# Binding a greasy helix flanked by lysines on a SnoaL-like protein

This site, on a SnoaL-like domain-containing protein from Flavobacteriales, posed a problem of mixed chemistry. A helix rich in leucine and phenylalanine offered surface to bury, while nearby lysines and a polar loop needed water or polar partners. A helical minibinder of 79 residues had to accommodate both.

Target sequence: MKKLSFLLAFMFCFFAVKAQKAEQQLDQLMTSWHKAAAKADFNAYFGLLHEKSIYMGTDATERWTKPEFISFAKPYFDRGTAWNFTAVDRHISFSKDGNTAWVDEILDTKNMSLCRGSGVLIKENGKWKIIQYVLSMTVPNNLANDVTKIKTPEEGKVLKDFQSKK

Starting binder: GMTKEELRQELEAEQSAIEDKMEKNLSKILNELLKEMKETDDEKLQDLILDTAFELMEINMKIVEAMDKAVEKIVEEAN

Predicted complex (target, then binder):
């Protein structure tokens, strides 16, 4: 039992260090992704997106495939001024086989105050790519009623559009 | 052509794929050694199992280091 306990402890430490390294890798990837937008580095930014990626912006109508997101973003990147998001909180979780990860983060933004970013990454052929990302403006609970009143007329139109699709 | 950075990214992806397979196989072997450790009271066998497990974990780390060095050398020589 004593020798078994030592072996189990060493194995725990060995694999815990490997897991921490993988988490740090994805933390750096997400930070680099946001920095690429801040530098208007098109190839670095879109190079981290999987070809089948879906990006969902803060507006309820914004659901983009990678080509659609490129079309939206290209004018901003061409002008050298895209969005500058800084993560102030981030958590990364991994699937059992270590080939899928999901991230949630709070972003400090210039024009939208705090946003929550949520994403899924997949590892294929040794490379991590973002396959889904959702950006949402956050609403403090004590302001929820006021925000609801402001946005409801506009989102009522959007709701009717969604309801008319079959 | 491929730039040095593009070459590095491709080699690191291949290295990562190899490392993942090595970790999976190492886990299987270590689990078998754990099973043998639990099933014996033979102190000499227990010592053999401990030494083997520790050396396998160290070999895994050394292989990763060797691949890191190989990637750097290949990228540096690609001019």
């Amino acid at each position: 039992m004593k020798k078994l306990s030592f072996l189990l402890a060493f194995m725990f430490c060995f694999f815990a260090v490997k897991a921490q390294k993988a988490e740090q890798q994805l933390d750096q990837l997400m930070t680099s992704w946001h920095k690429a937008a801040a530098k208007a580095d098109f190839n670095a930014y879109f190079g981290l997106l999987h070809e089948k990626s879906i990006y969902m912006g803060t507006d309820a109508t914004e659901r983009w495939t990678k080509p659609e997101f490129i079309s939206f973003a290209k004018p901003y990147f061409d002008r050298g001024t895209a969005w500058n998001f800084t993560a102030v909180d981030r958590h990364i979780s991994f699937s059992k086989d270590g080939n899928t990860a999901w991230v949630d983060e709070i972003l400090d933004t210039k024009n939208m105050s705090l946003c929550r970013g949520s994403g899924v990454l997949i590892k294929e052929n040794g490379k991590w790519k973002i396959i889904q990302y959702v950006l949402s403006m956050t609403v403090p609970n004590n302001l929820a009623n006021d925000v609801t009143k402001i946005k409801t007329p506009e989102e009522g139109k959007v709701l009717k559009d969604f309801q008319s699709k079959k | 052509g491929m730039t040095k950075e593009e070459l590095r990214q491709e080699l690191e992806a291949e290295q990562s794929a190899i490392e993942d397979k090595m970790e999976k196989n190492l886990s299987k072997i270590l689990n078998e050694l754990l099973k043998e450790m639990k099933e014996t009271d033979d102190e000499k066998l227990q010592d053999l199992i401990l030494d083997t497990a520790f050396e396998l974990m160290e070999i895994n780390m050394k292989i990763v280091e060797a691949m890191d060095k190989a990637v750097e050398k290949i990228v540096e020589e690609a001019n």

Every structure and every verdict on binding here came from computer prediction, with nothing measured. Each variant was made from, and compared with, the best design so far, called the incumbent. All swaps were in the binder.

## N60F

Binder N60, in helix 2, lay against target F14 and hydrogen-bonded to target K18. With phenylalanine there, the modelled interaction got weaker, and the starting design stayed. The variant could not be placed reliably, but losing the hydrogen-bonding amide was a plausible cost.

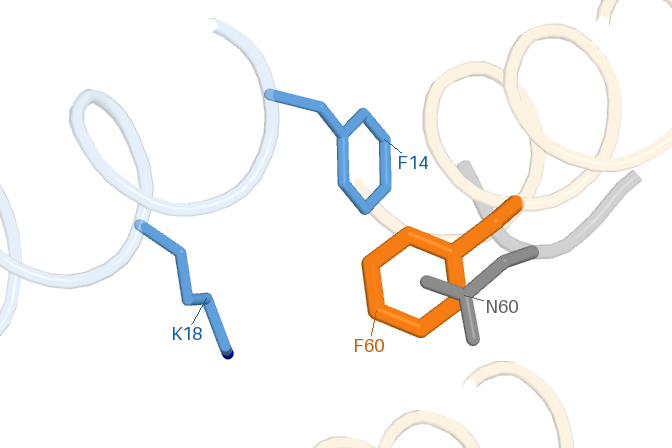
N60F beside target F14 and K18, with the old side chain gray, the new one orange and target residues blue. Throughout, dashed lines are the polar contacts of just the one model drawn; the text goes by what most predictions agree on, which may be fewer bonds.

## L30F, L50Y and A53Q

Binder L30 touched target M11 and F15, binder L50 met target K3 and L7, and binder A53 also rested on L7. Together, these swaps made the modelled interaction far weaker and were dropped. No trustworthy pose emerged. Added bulk and polarity may have suited the greasy helix poorly, though no single swap could be blamed.

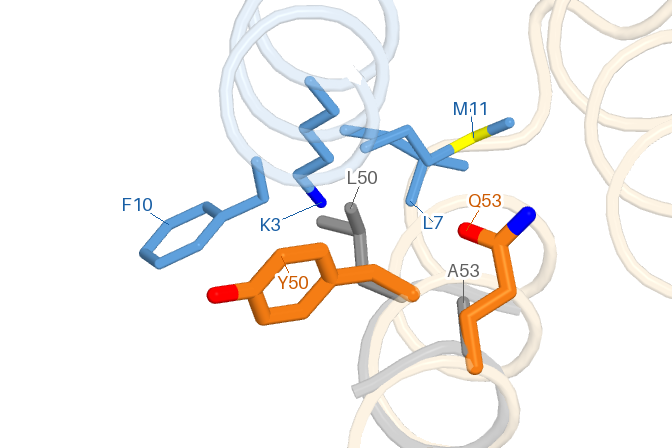
L50Y and A53Q, laid onto the earlier pose, near target K3, L7, F10 and M11.

## A13S

In helix 1, binder A13 sat against target G126 and K127. Serine left the modelled interaction about as strong as before, so the incumbent stood. The new hydroxyl hydrogen-bonded to the G126 backbone, and contact with K127 persisted. That bond perhaps only repaid the cost of taking the hydroxyl out of water.

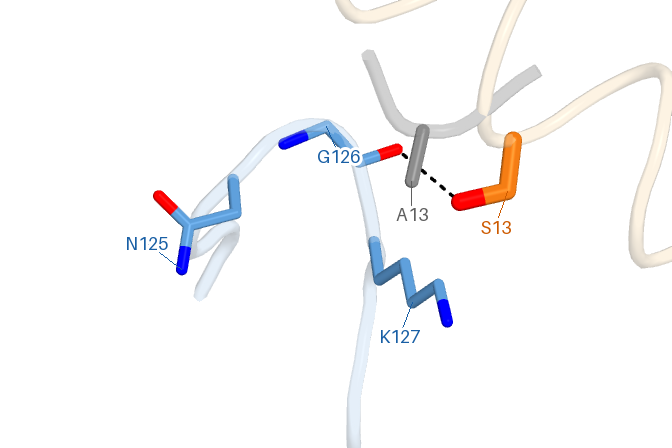
A13S beside target N125, G126 and K127.

## A17I

Binder A17, one turn along, only grazed target G126. The modelled interaction became far stronger with isoleucine, and this variant became the incumbent. I17 nestled against target N125 and G126, suggesting that its larger, branched side chain filled space beside the loop that alanine left open.

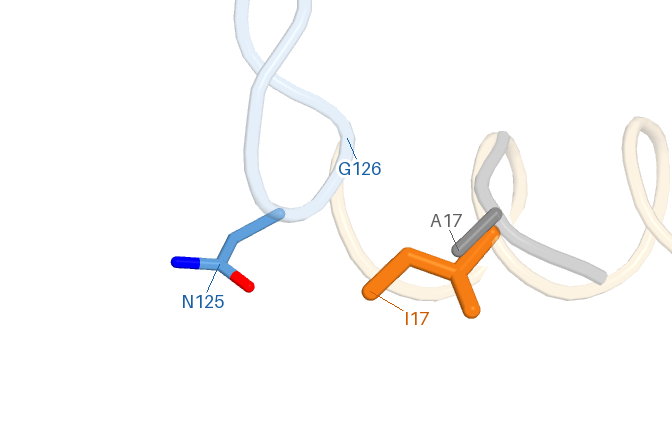
A17I beside target N125 and G126.

## A13L, L26Y and L30M

Along helix 1, A13 touched target G126 and K127, L26 touched target F14, and L30 covered target M11 and F15. The combined swaps greatly weakened the modelled interaction and were discarded.

The binder shifted. Its Y26 met target M11 and F14 and hydrogen-bonded to the backbone of target F10, but M30 kept only target M11, and L13 scarcely reached the loop. Although binder E5 found new partners, the polar bonds to target K123 disappeared. Crowding at position 13 was one possible cause.

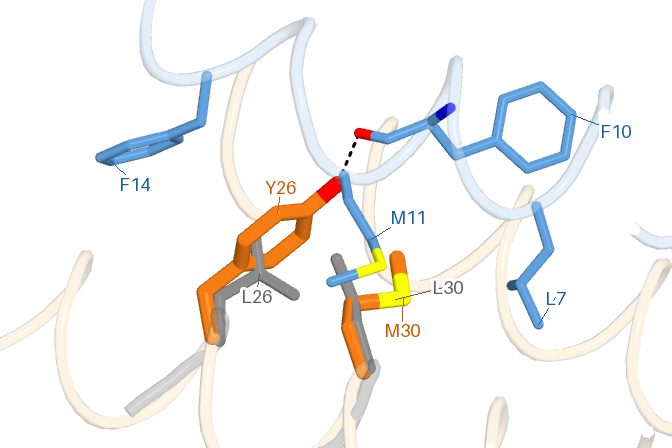
L30M and L26Y near target L7, F10, M11 and F14, with the old binder laid onto the new pose.

## E10L, S16D and Q46K

Binder E10 formed a salt bridge with target K127. Binder S16 hydrogen-bonded to target K123 and touched G126, while binder Q46 brushed target K3. A far weaker modelled interaction followed, leaving the incumbent in place. The pose was too uncertain to read. Removing an acid near one lysine and adding a positive charge near another may have spoiled the charge pairing.

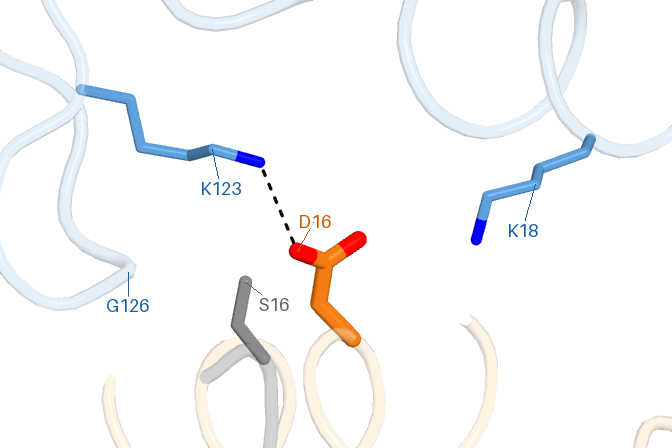
S16D with target K18, K123 and G126.

## E19P, K38T and I49L

Binder E19 and I49 made only glancing contact with target K21 and L7, respectively, and binder K38 leaned on target L4. This variant was set aside because its modelled interaction was much weaker. It had no dependable pose. Proline, which lacks a backbone amide hydrogen, may have disrupted helix 1, but it was never tried alone.

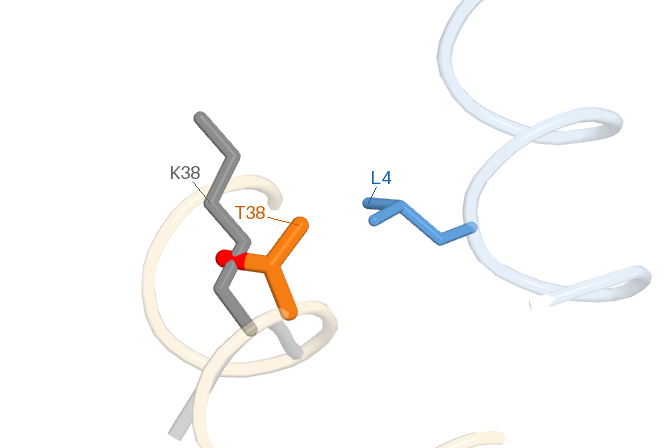
K38T, laid onto the earlier pose, beside target L4.

## D68E

Binder D68, in helix 2, hardly reached target K21. Lengthening it to glutamate made no appreciable difference to the modelled interaction, and the swap was not kept. E68 did form a salt bridge with K21, but water competes for such charges, which probably limited the benefit.

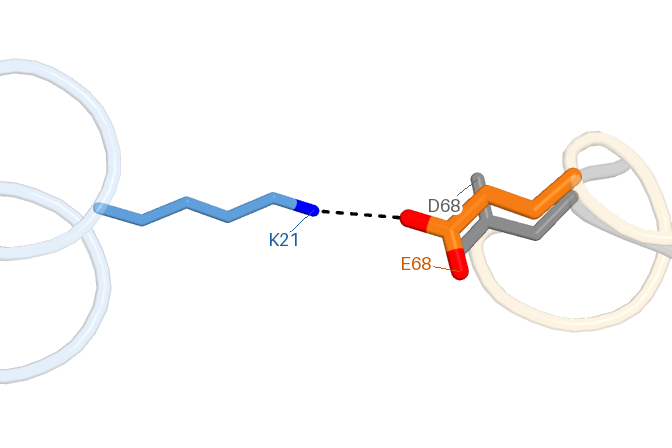
D68E beside target K21.

## D47Q

Binder D47 held a salt bridge with target K3. The modelled interaction held roughly steady with neutral glutamine, and the incumbent remained. Q47 still lay against K3, while neighboring contacts were both gained and lost. Either the bridge was worth little or the rearrangement compensated.

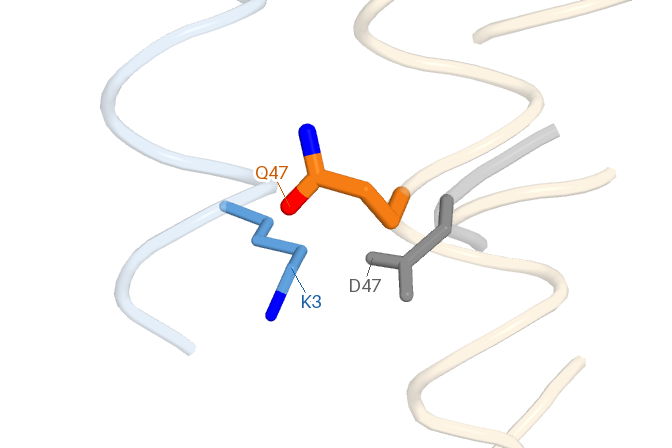
D47Q beside target K3.

## N60S

This swap shortened binder N60, which touched target F14 and hydrogen-bonded to K18. The modelled interaction weakened, so asparagine stayed. Serine hardly reached either partner. Together with N60F, this suggested that the position needed both sufficient reach and a polar tip.

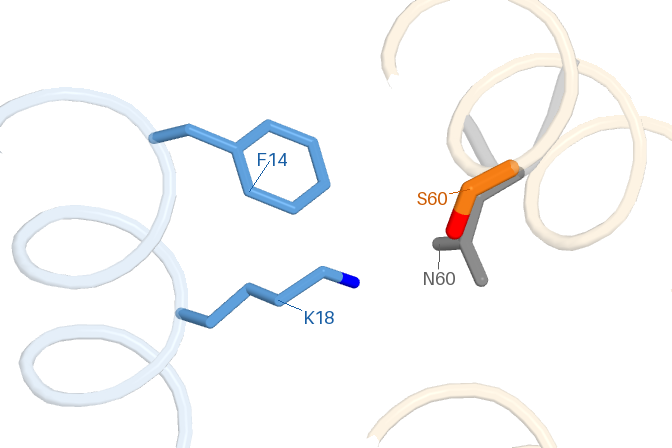
N60S beside target F14 and K18.

## L34V

In the incumbent, binder L34 rested on target L8. Valine strengthened the modelled interaction and was carried forward alongside I17. Although smaller, V34 touched target L7, L8 and M11, while binder L50 and F54 lost contact with target F6. The compact side chain may have let the helices settle together more snugly.

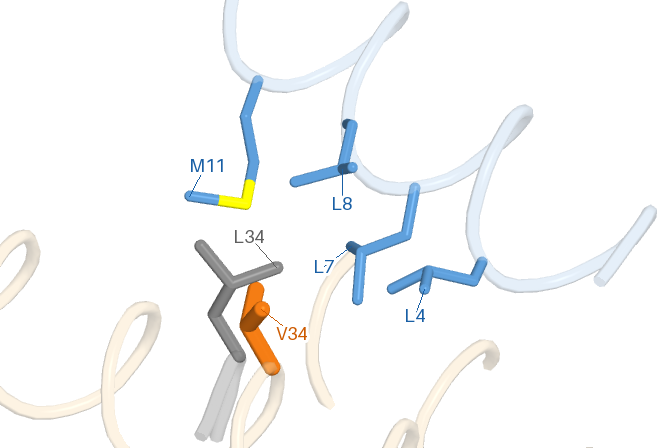
L34V among target L4, L7, L8 and M11.

## I17K, N31S and M37A

Binder I17 touched target N125, binder N31 skimmed target M11, and binder M37 lay across target K3 and L4. Swapping all three left the modelled interaction far weaker, and none was retained.

K17 still met target N125 and G126, but S31 and A37 had no lasting partners. Contacts with target L7 also changed, as binder V34 and L50 let go and A53 took hold. Lost methionine packing or a positive charge near the target's lysines could each have contributed.

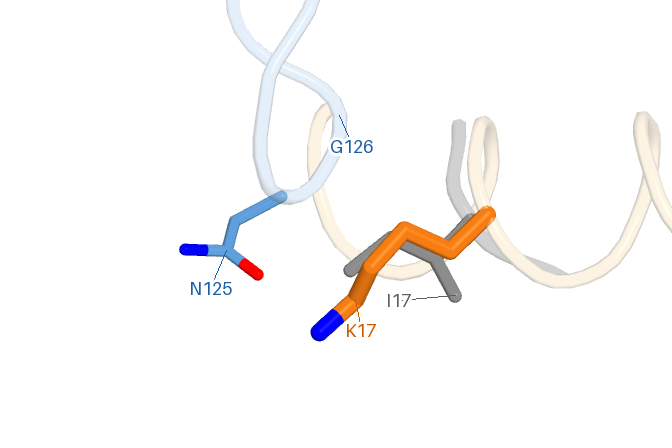
I17K beside target N125 and G126.

## E23D, D47S and N60L

Binder E23 rested on target F15, binder D47 paired with target K3, and binder N60 engaged target F14 and K18. The incumbent survived, since the modelled interaction got weaker. D23 gained a salt bridge with K18, but S47 nearly lost K3, and L60 kept only F14. The result fitted a preference for asparagine at position 60 without isolating it.

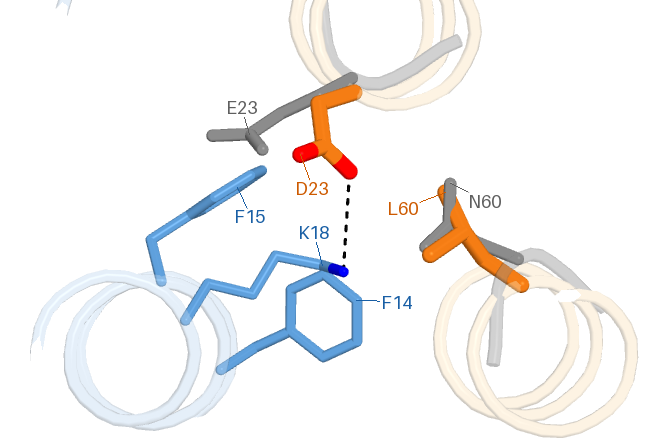
E23D and N60L near target F14, F15 and K18.

## F54Y, I59R and D68E

In helix 2, binder F54 lay against target F10, while I59 and D68 had no consistent target contact at this stage. With these swaps the modelled interaction grew stronger, and all three entered the incumbent.

Y54 kept the aromatic contact with F10, E68 formed a salt bridge with target K21, and R59 found no steady partner. Binder M37 also picked up target L7. D68E alone had changed little in an earlier incumbent, and the contacts did not reveal which swap mattered here.

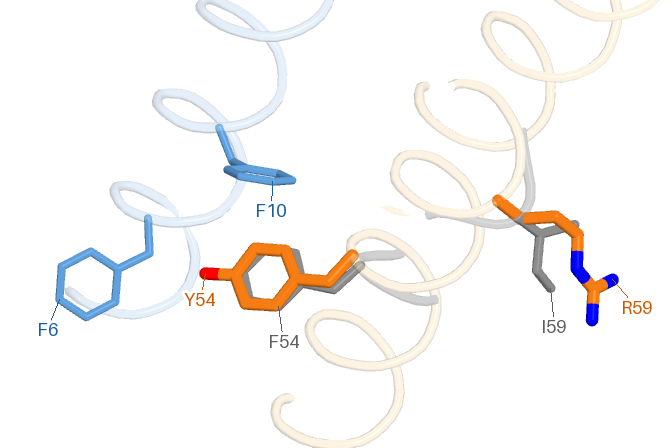
F54Y and I59R with target F6 and F10.

## L30F

Binder L30 sat against target M11 and F15. Phenylalanine, now introduced alone, made the modelled interaction far weaker and was rejected. F30 touched the same residues, so the contacts did not explain the loss. A rigid ring may have fitted this space less well than leucine.

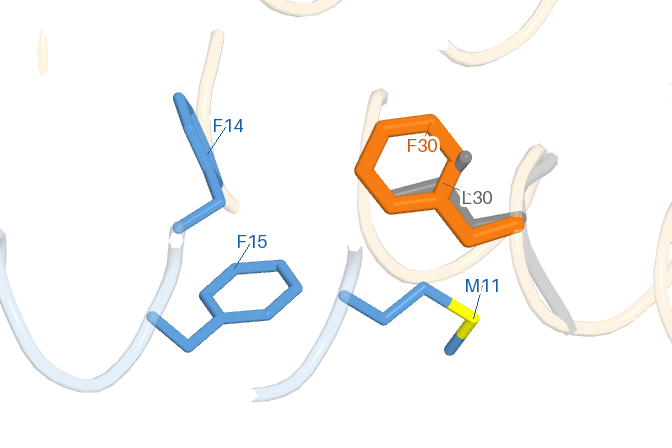
L30F beside target M11, F14 and F15.

## The final design

The best design carried A17I, L34V, F54Y, I59R and D68E. Its modelled interaction was far stronger than that of the starting binder, and its interface was predicted with confidence.

Final binder: GMTKEELRQELEAEQSIIEDKMEKNLSKILNELVKEMKETDDEKLQDLILDTAYELMERNMKIVEAMEKAVEKIVEEAN

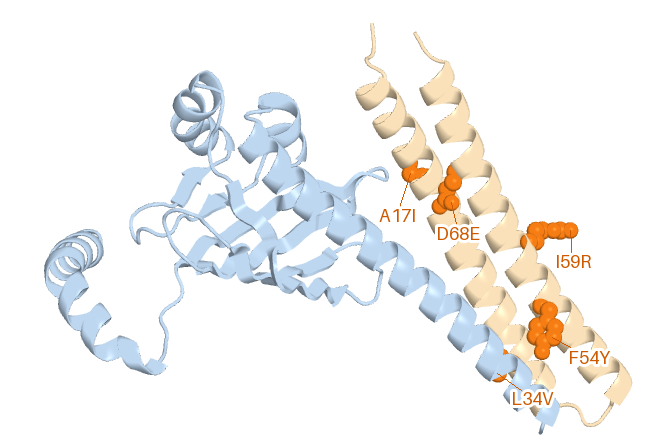
The whole final complex, with the target pale blue, the binder pale orange and side chains that differ from the start as orange spheres.

## What the predictions favored

Along the target's greasy helix, the predictions favored a closely fitted hydrophobic face, built from binder L26, L30, V34, M37, L50, Y54, M57 and M61. Valine outperformed leucine at position 34, and every variant that replaced L30 fared far worse. Beside the target loop, they favored isoleucine at binder position 17 and accepted small alanine or serine at position 13.

Polar side chains met the target's lysines: binder E10 paired with K127, S16 and D20 with K123, D47 with K3, N60 with K18, and E68 with K21. Asparagine was preferred at position 60, whereas gaining the bridge at 68 or losing the one at 47 made little difference alone.

The predictions argued most directly against phenylalanine at binder position 30 and against phenylalanine or serine at 60. Less certainly, because the swaps came in groups, they discouraged proline within helix 1, bulk at 13, lysine at 17, trimming M37 and removing the acid at 10.